# Fitting a minibinder to a SpoIIAA-like protein

Exposed hydrophobic side chains offer a binder something to bury, but charged neighbors that get covered along with them need partners to replace the water they lose. This site on a SpoIIAA-like protein from Micromonosporaceae poses that problem, mixing leucine, valine, methionine and tryptophan with arginine and aspartate across helices and loops.

Target sequence, possibly one domain of the protein: MITKIGQEGNVLGYEVAGKLTEQEYHDLYRELRAVIAEYGSVSVLGRLPDDSLPGMGLSAIDDRLRFAREHLTDIDRAAVVGGNRVAEWVTRASDTMTPIELRHFHAGAEQQAWDWLRRARPV

Starting design, an 89-residue minibinder: SRPPTEEEKKELRSFARSAMKKAEEGILKTLLDFQKKLEALGDGDPPEDDAKAAVRRLKSLQYGAEDAIFDLGASLGMDAEQVLDTLAE

The predicted pose of the binder on its target:
């Protein structure tokens, strides 16, 4: 399940709980593409529940693969907010292994995540 | 390249679901194994190399499944766009 929790310019915020359905992936990627088309890039905040491990599931394999081929370099920053210690340390380690800037924020620091994502765009 | 047959499309879709399922199962096991390491440390931080090894395994599983899907497509005479279109149907 994914729910939009906010947007500020090219920064989109979502809350993610468990796996996404086919329609949820389609809607997510449609929105990401729309922001990329309007602003040239996108940054994303993902709010995770404290007690779940991330999973992508088997839905929308085509959309996921197509988006990765077309737009991976159009993502500037991604913030992971909350989650468990696995999410925290996987996020930290992933930051050193991808062109996307990744940062983890504790649940109480969500506003700091929004602030950090807004600063991603070159002036 | 020529249009793929319905039999080729069915083979690709079946393989893609199986490959992604196996990758997801491996990803979950990797995350659970890492979770156990973190629990054994209590509030302590894991060695940086343990977190990086977990991430390398996650990437290997995901990209390995993706590569295998496109490799099967190529062996069936499909280019990447034909593969993606087939999975979309």

All structures and outcomes here come from computation, not from laboratory measurement. Each variant is built on the running best and compared with it.

## 1. p.Asp45Pro

Q: Binder Asp45 sits in the loop after the first helix and rests against target Trp89. What does proline do here?

A: The variant ranks far lower, and the starting design stays. No reliable binding arrangement emerges. Proline restricts the backbone, so it may distort a loop whose Gly42 and Gly44 hydrogen-bond to target Arg85.

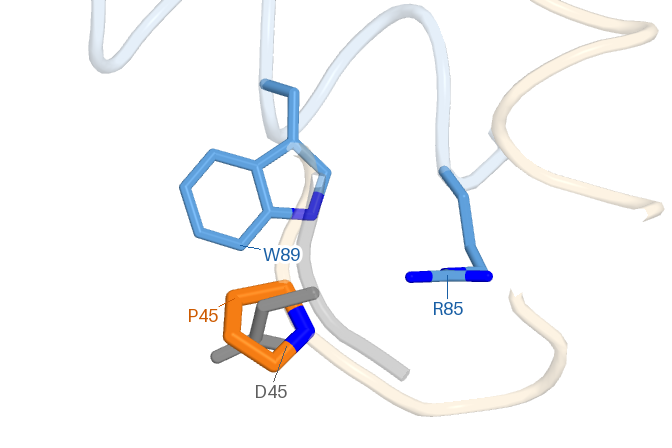
The p.Asp45Pro variant overlaid on the earlier pose near target Arg85 and Trp89, with the old side chain gray, the new one orange and target residues blue. These views use one predicted model apiece and draw its polar contacts as dashes; some don't hold up in repeat predictions, and the text doesn't count them.

## 2. p.Pro46Leu

Q: The binder's next loop residue, Pro46, also lies against target Trp89. How does leucine compare?

A: It is predicted to destabilize the complex greatly and is dropped. The binder cannot be placed with confidence. Leucine is hydrophobic too, which suggests that proline's ring shape or backbone rigidity is what counts.

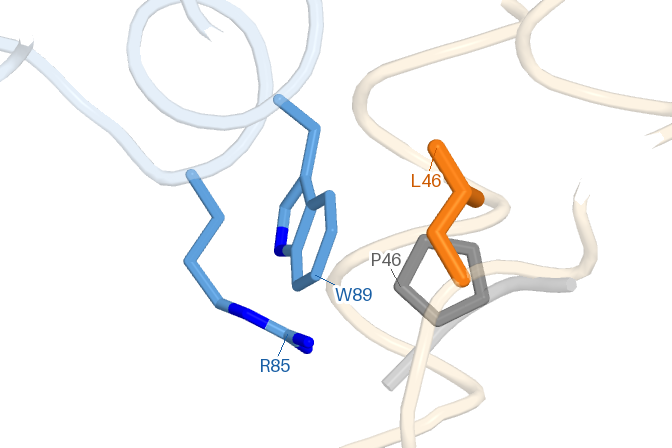
The p.Pro46Leu variant overlaid on the earlier pose, with target Arg85 and Trp89.

## 3. p.Lys59Phe

Q: In the binder's second helix, Lys59 hydrogen-bonds to the backbone of target Met97. What follows a change to phenylalanine?

A: The substitution is expected to enhance affinity, and this variant becomes the running best. Phe59 gives up the hydrogen bond and settles against target Met97 and Thr98. An uncharged side chain probably suits this largely nonpolar patch better than lysine does.

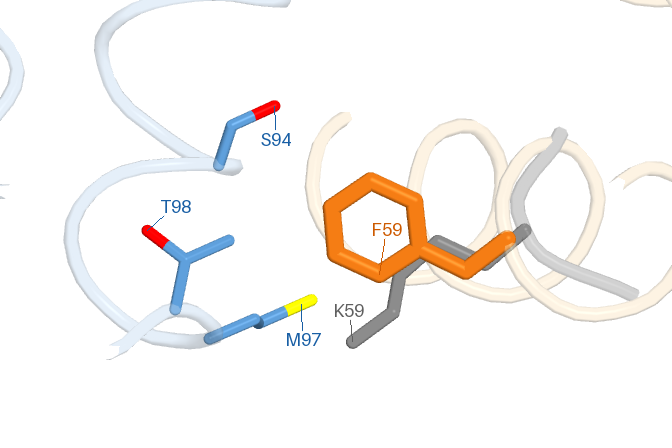
The p.Lys59Phe substitution beside target Ser94, Met97 and Thr98.

## 4. p.Pro46Met, p.Glu81Lys and p.Ala88Val

Q: Binder Pro46 touches target Trp89. In the third helix, Glu81 forms a salt bridge with target Arg66 while lying near target Glu70, and Ala88 meets target Asp62. What if all three change?

A: The variant ranks far lower and is set aside, with no dependable pose. Losing the proline or facing arginine with lysine could each contribute, but their effects cannot be separated.

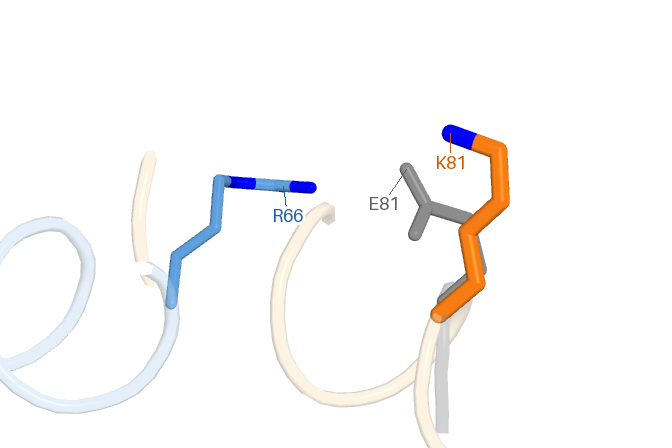
The p.Glu81Lys substitution overlaid on the earlier pose, with target Arg66.

## 5. p.Glu24Asp, p.Leu38Asn and p.Ala51Val

Q: In the binder's first helix, Glu24 hydrogen-bonds to the backbone of target Met56 and Gly57, and Leu38 contacts target Arg85, Val86 and Trp89. Ala51, in the second, grazes target Trp89 and Ala93. How does this combination fare?

A: It is predicted to diminish binding sharply and is not kept. Asp24 touches target Met56 and pairs with target Arg64, while Asn38 and Val51 each contact only Trp89. Binder Asp45 loses that tryptophan. Polar asparagine may fit this hydrophobic patch poorly, though it is not tested alone.

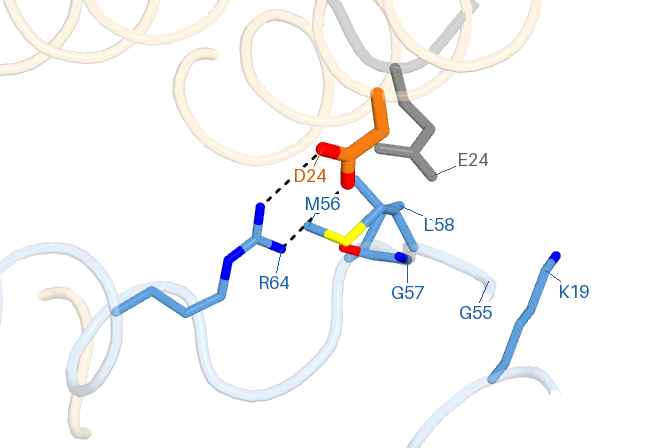
The p.Glu24Asp substitution with target Lys19, Met56, Gly57, Leu58 and Arg64.

## 6. p.Leu38Ile

Q: Binder Leu38 spans target Arg85, Val86 and Trp89. What happens with its isomer, isoleucine?

A: The variant ranks lower, leaving the running best in place. Ile38 retains Arg85 and Val86 but misses Trp89. Branching nearer the backbone probably gives it the wrong shape for this spot, despite similar hydrophobicity.

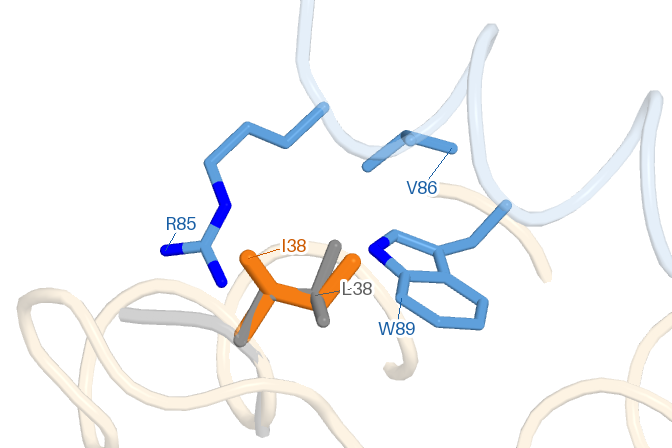
The p.Leu38Ile substitution beside target Arg85, Val86 and Trp89.

## 7. p.Glu39Asp, p.Arg57Lys and p.Phe59Met

Q: Binder Glu39 and Arg57, in the first and second helices, make no lasting target contact, while Phe59 covers target Met97 and Thr98. What do these substitutions do together?

A: They are predicted to stabilize the complex, and all three carry forward in the new running best. Asp39 and Lys57 still have no steady partner, and Met59 only brushes Met97. Elsewhere, binder Met20 and Glu24 gain contact with target Leu58, with Glu24 shifting a backbone hydrogen bond there from target Gly57. Binder Lys21 loses target Leu58, and binder Glu66 loses target Leu65. The local contacts do not explain the gain, and no single substitution can be credited.

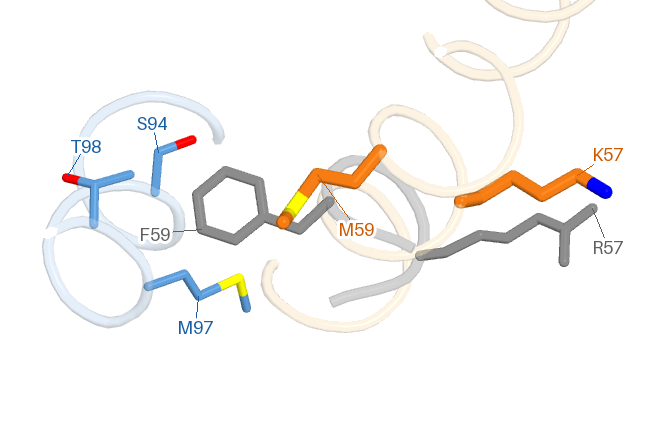
The p.Phe59Met and p.Arg57Lys substitutions with target Ser94, Met97 and Thr98.

## 8. p.Glu24Asp

Q: Binder Glu24 now forms a salt bridge with target Lys19, lies along target Gly57 and Leu58, and hydrogen-bonds to the latter's backbone. What does aspartate do on its own?

A: It is expected to reduce affinity, so glutamate stays. Asp24 turns to target Met56 and a salt bridge with target Arg64. Being shorter, it may be unable to cover Gly57 and Leu58, and the new charge pair apparently does not compensate.

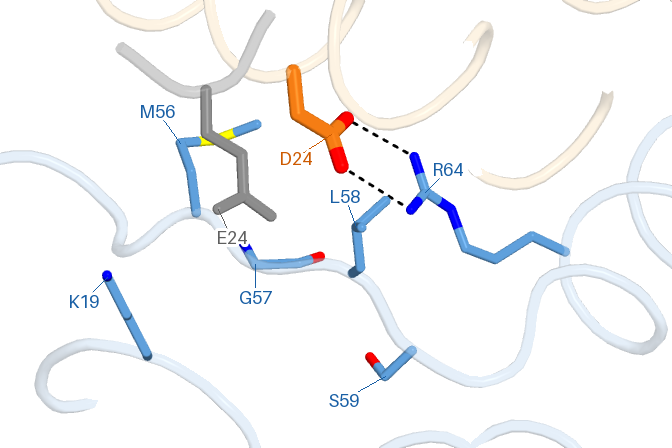
The p.Glu24Asp substitution among target Lys19, Met56, Gly57, Leu58 and Arg64.

## 9. p.Leu38Phe

Q: How does an aromatic ring fare in place of binder Leu38, against target Arg85, Val86 and Trp89?

A: The variant ranks far lower and is discarded. Phe38 touches the same residues, although binder Leu28 loses target Met56 and binder Leu87 loses target Ile61. The ring's bulk may disturb how the binder sits, but the contacts hardly explain so large a drop.

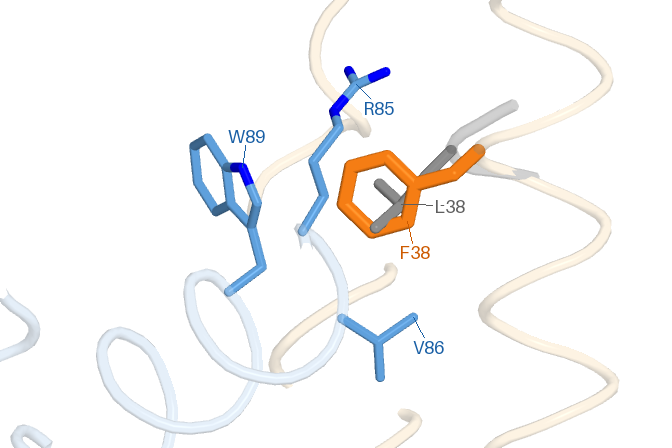
The p.Leu38Phe substitution beside target Arg85, Val86 and Trp89.

## 10. p.Leu31Met

Q: Leu31, in the binder's first helix, nestles among target Pro54, Met56 and Val86. What changes with methionine?

A: Predicted binding is essentially unchanged, and the running best stands. Met31 keeps those partners and adds target Leu53, while binder Leu28 loses target Met56. The patch seems to accept either hydrophobic chain.

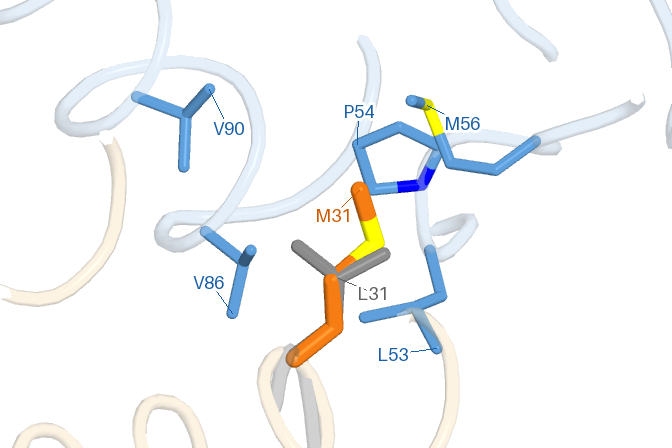
The p.Leu31Met substitution with target Leu53, Pro54, Met56, Val86 and Val90.

## 11. p.Phe34Val, p.Asp43Gln and p.Asp85Trp

Q: Phe34, in the binder's first helix, covers target Val86, Trp89 and Val90. Its loop residue Asp43 skims target Arg85, and its third-helix Asp85 forms a salt bridge with target Arg66. What comes of replacing them?

A: The set is predicted to destabilize the complex severely and is not retained. Val34 misses Val90, Gln43 still skims Arg85, and Trp85 scarcely meets Arg66. The binder shifts, and its Met20 and Glu24 lose contacts at target Gly57 and Leu58. Reduced packing and the missing salt bridge are both plausible causes.

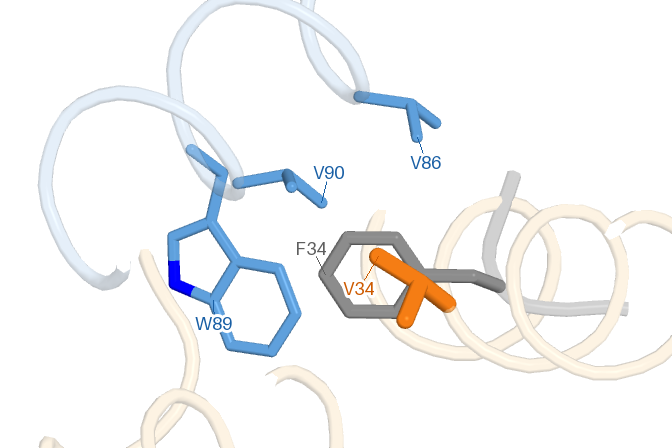
The p.Phe34Val substitution beside target Val86, Trp89 and Val90.

## 12. p.Glu24Ile

Q: Binder Glu24 pairs with target Lys19 and engages target Gly57 and Leu58, including a backbone hydrogen bond. How does isoleucine compare?

A: The two designs rank about level, and glutamate remains. Ile24 has neither polar interaction but lies against target Met56, Gly57 and Leu58. Together with the aspartate result, this suggests that covering Gly57 and Leu58 matters more than carrying a charge.

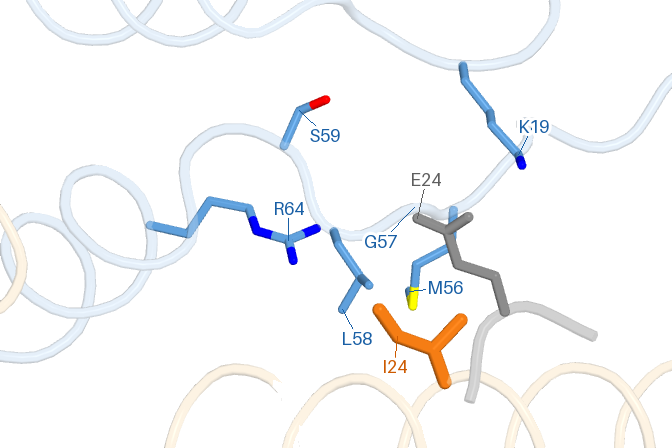
The p.Glu24Ile substitution among target Lys19, Met56, Gly57, Leu58 and Arg64.

## 13. p.Lys52His

Q: Lys52, in the binder's second helix, leans on target Met97. What is the effect of histidine?

A: Binding is predicted to diminish, so lysine stays. His52 keeps Met97, adds target Ala93 and hydrogen-bonds to target Thr96. Meanwhile, binder Ile27, Leu28 and Gln62 lose contacts at target Met56 and Leu58. Those distant losses may outweigh the local gains.

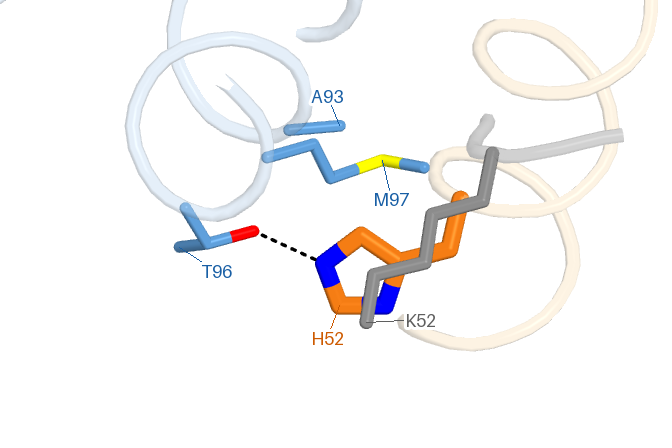
The p.Lys52His substitution with target Ala93, Thr96 and Met97.

## 14. p.Val55Glu

Q: Val55, in the binder's second helix, sits among target Val90, Ala93, Ser94 and Met97. What does glutamate do there?

A: It is expected to reduce affinity greatly and is rejected. Glu55 loses Met97 and brings its negative charge close to target Asp95. Repulsion and the cost of burying a charge among mostly nonpolar neighbors are the likely reasons.

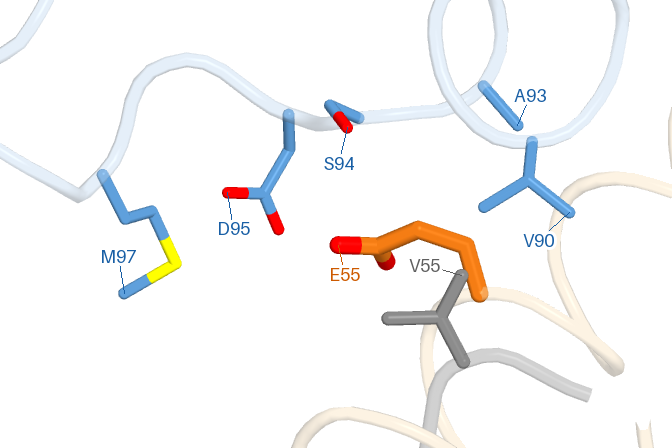
The p.Val55Glu substitution with target Val90, Ala93, Ser94, Asp95 and Met97.

## 15. p.Leu84Phe

Q: Leu84, in the binder's third helix, contacts target Asp62, Leu65 and Arg66. How does phenylalanine fare?

A: This variant ranks lower and goes no further. Phe84 keeps Leu65 and Arg66 but trades Asp62 for target Arg69. The larger, flat ring may fit this helical surface less closely.

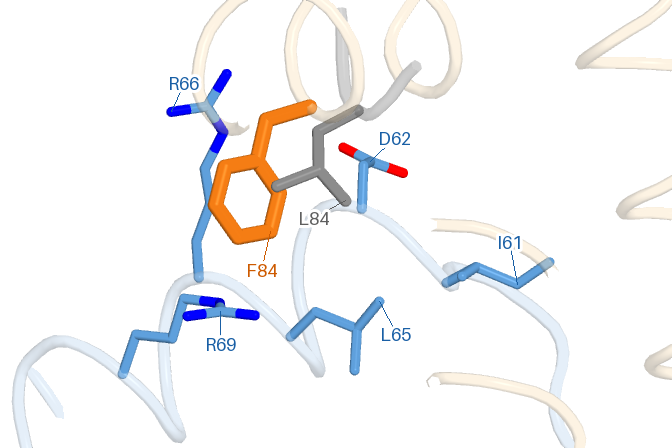
The p.Leu84Phe substitution beside target Ile61, Asp62, Leu65, Arg66 and Arg69.

## 16. p.Ala51Met

Q: Binder Ala51 makes only glancing contact with target Trp89 and Ala93. What does the longer methionine bring?

A: The substitution is predicted to destabilize the complex, and alanine is kept. Met51 engages both residues more fully, but binder Leu28 loses target Met56. Extra bulk may crowd this spot, though the contacts alone do not show it.

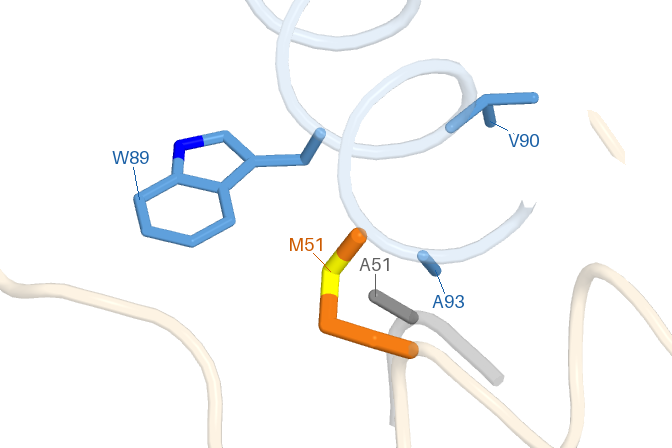
The p.Ala51Met substitution with target Trp89, Val90 and Ala93.

## 17. p.Val55Arg, p.Leu58Phe and p.Leu84Glu

Q: Binder Val55 meets target Val90, Ala93, Ser94 and Met97, and binder Leu58, in the same helix, lightly touches Val90. Binder Leu84 meets target Asp62, Leu65 and Arg66. What results from changing all three?

A: Predicted binding diminishes steeply, and the running best holds. No trustworthy pose is found. Placing charges at two hydrophobic contact points is a plausible cause, but none of these substitutions is isolated.

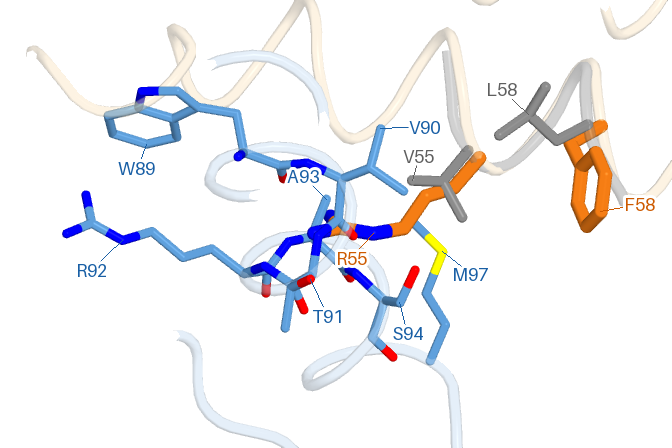
The p.Val55Arg and p.Leu58Phe substitutions overlaid on the earlier pose, with target Trp89, Val90, Ala93, Ser94 and Met97.

## The overall best

Variant 7 is the overall best, differing from the start by p.Glu39Asp, p.Arg57Lys and p.Lys59Met, the last reached by way of phenylalanine. It ranks far higher than the starting design, and its interface is predicted with confidence.

Final sequence: SRPPTEEEKKELRSFARSAMKKAEEGILKTLLDFQKKLDALGDGDPPEDDAKAAVRKLMSLQYGAEDAIFDLGASLGMDAEQVLDTLAE

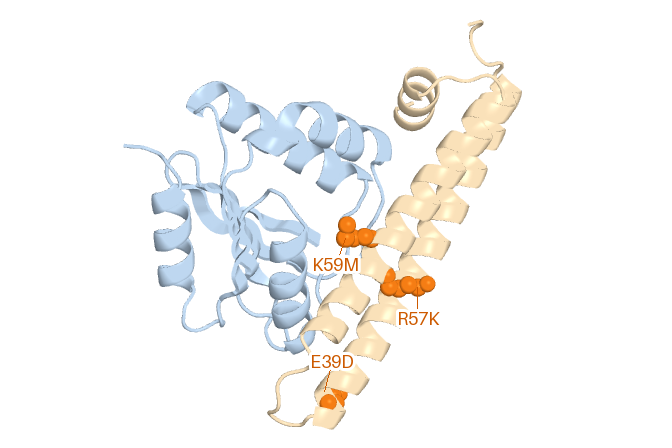
The whole final complex, with the target pale blue, the binder pale orange and the side chains that differ from the start as orange spheres.

## What this target wants from a binder

The predictions favor well-fitted hydrophobic side chains along the target helix bearing Val86, Trp89, Val90 and Met97. Binder Phe34, Leu38 and Val55 carry this contact, and leucine at 38 outranks both isoleucine and phenylalanine. Position 59 appears to prefer an uncharged residue, while the binder's loop does best retaining Asp45 and Pro46 beside the glycines that hold target Arg85.

The target loop from Leu53 to Leu58 allows more choice in the models. Leucine or methionine serves at binder position 31, and glutamate or isoleucine at 24. On the binder's third helix, the favored design keeps Leu84 against target Leu65, with Glu81 and Asp85 facing target Arg66, although these acids are only changed alongside other residues.

The predictions argue against a charge at binder position 55, aspartate at 24, histidine at 52 and added bulk at 38, 51 or 84. An extra local contact is no guarantee of better predicted binding, so each substitution needs judging across the whole interface.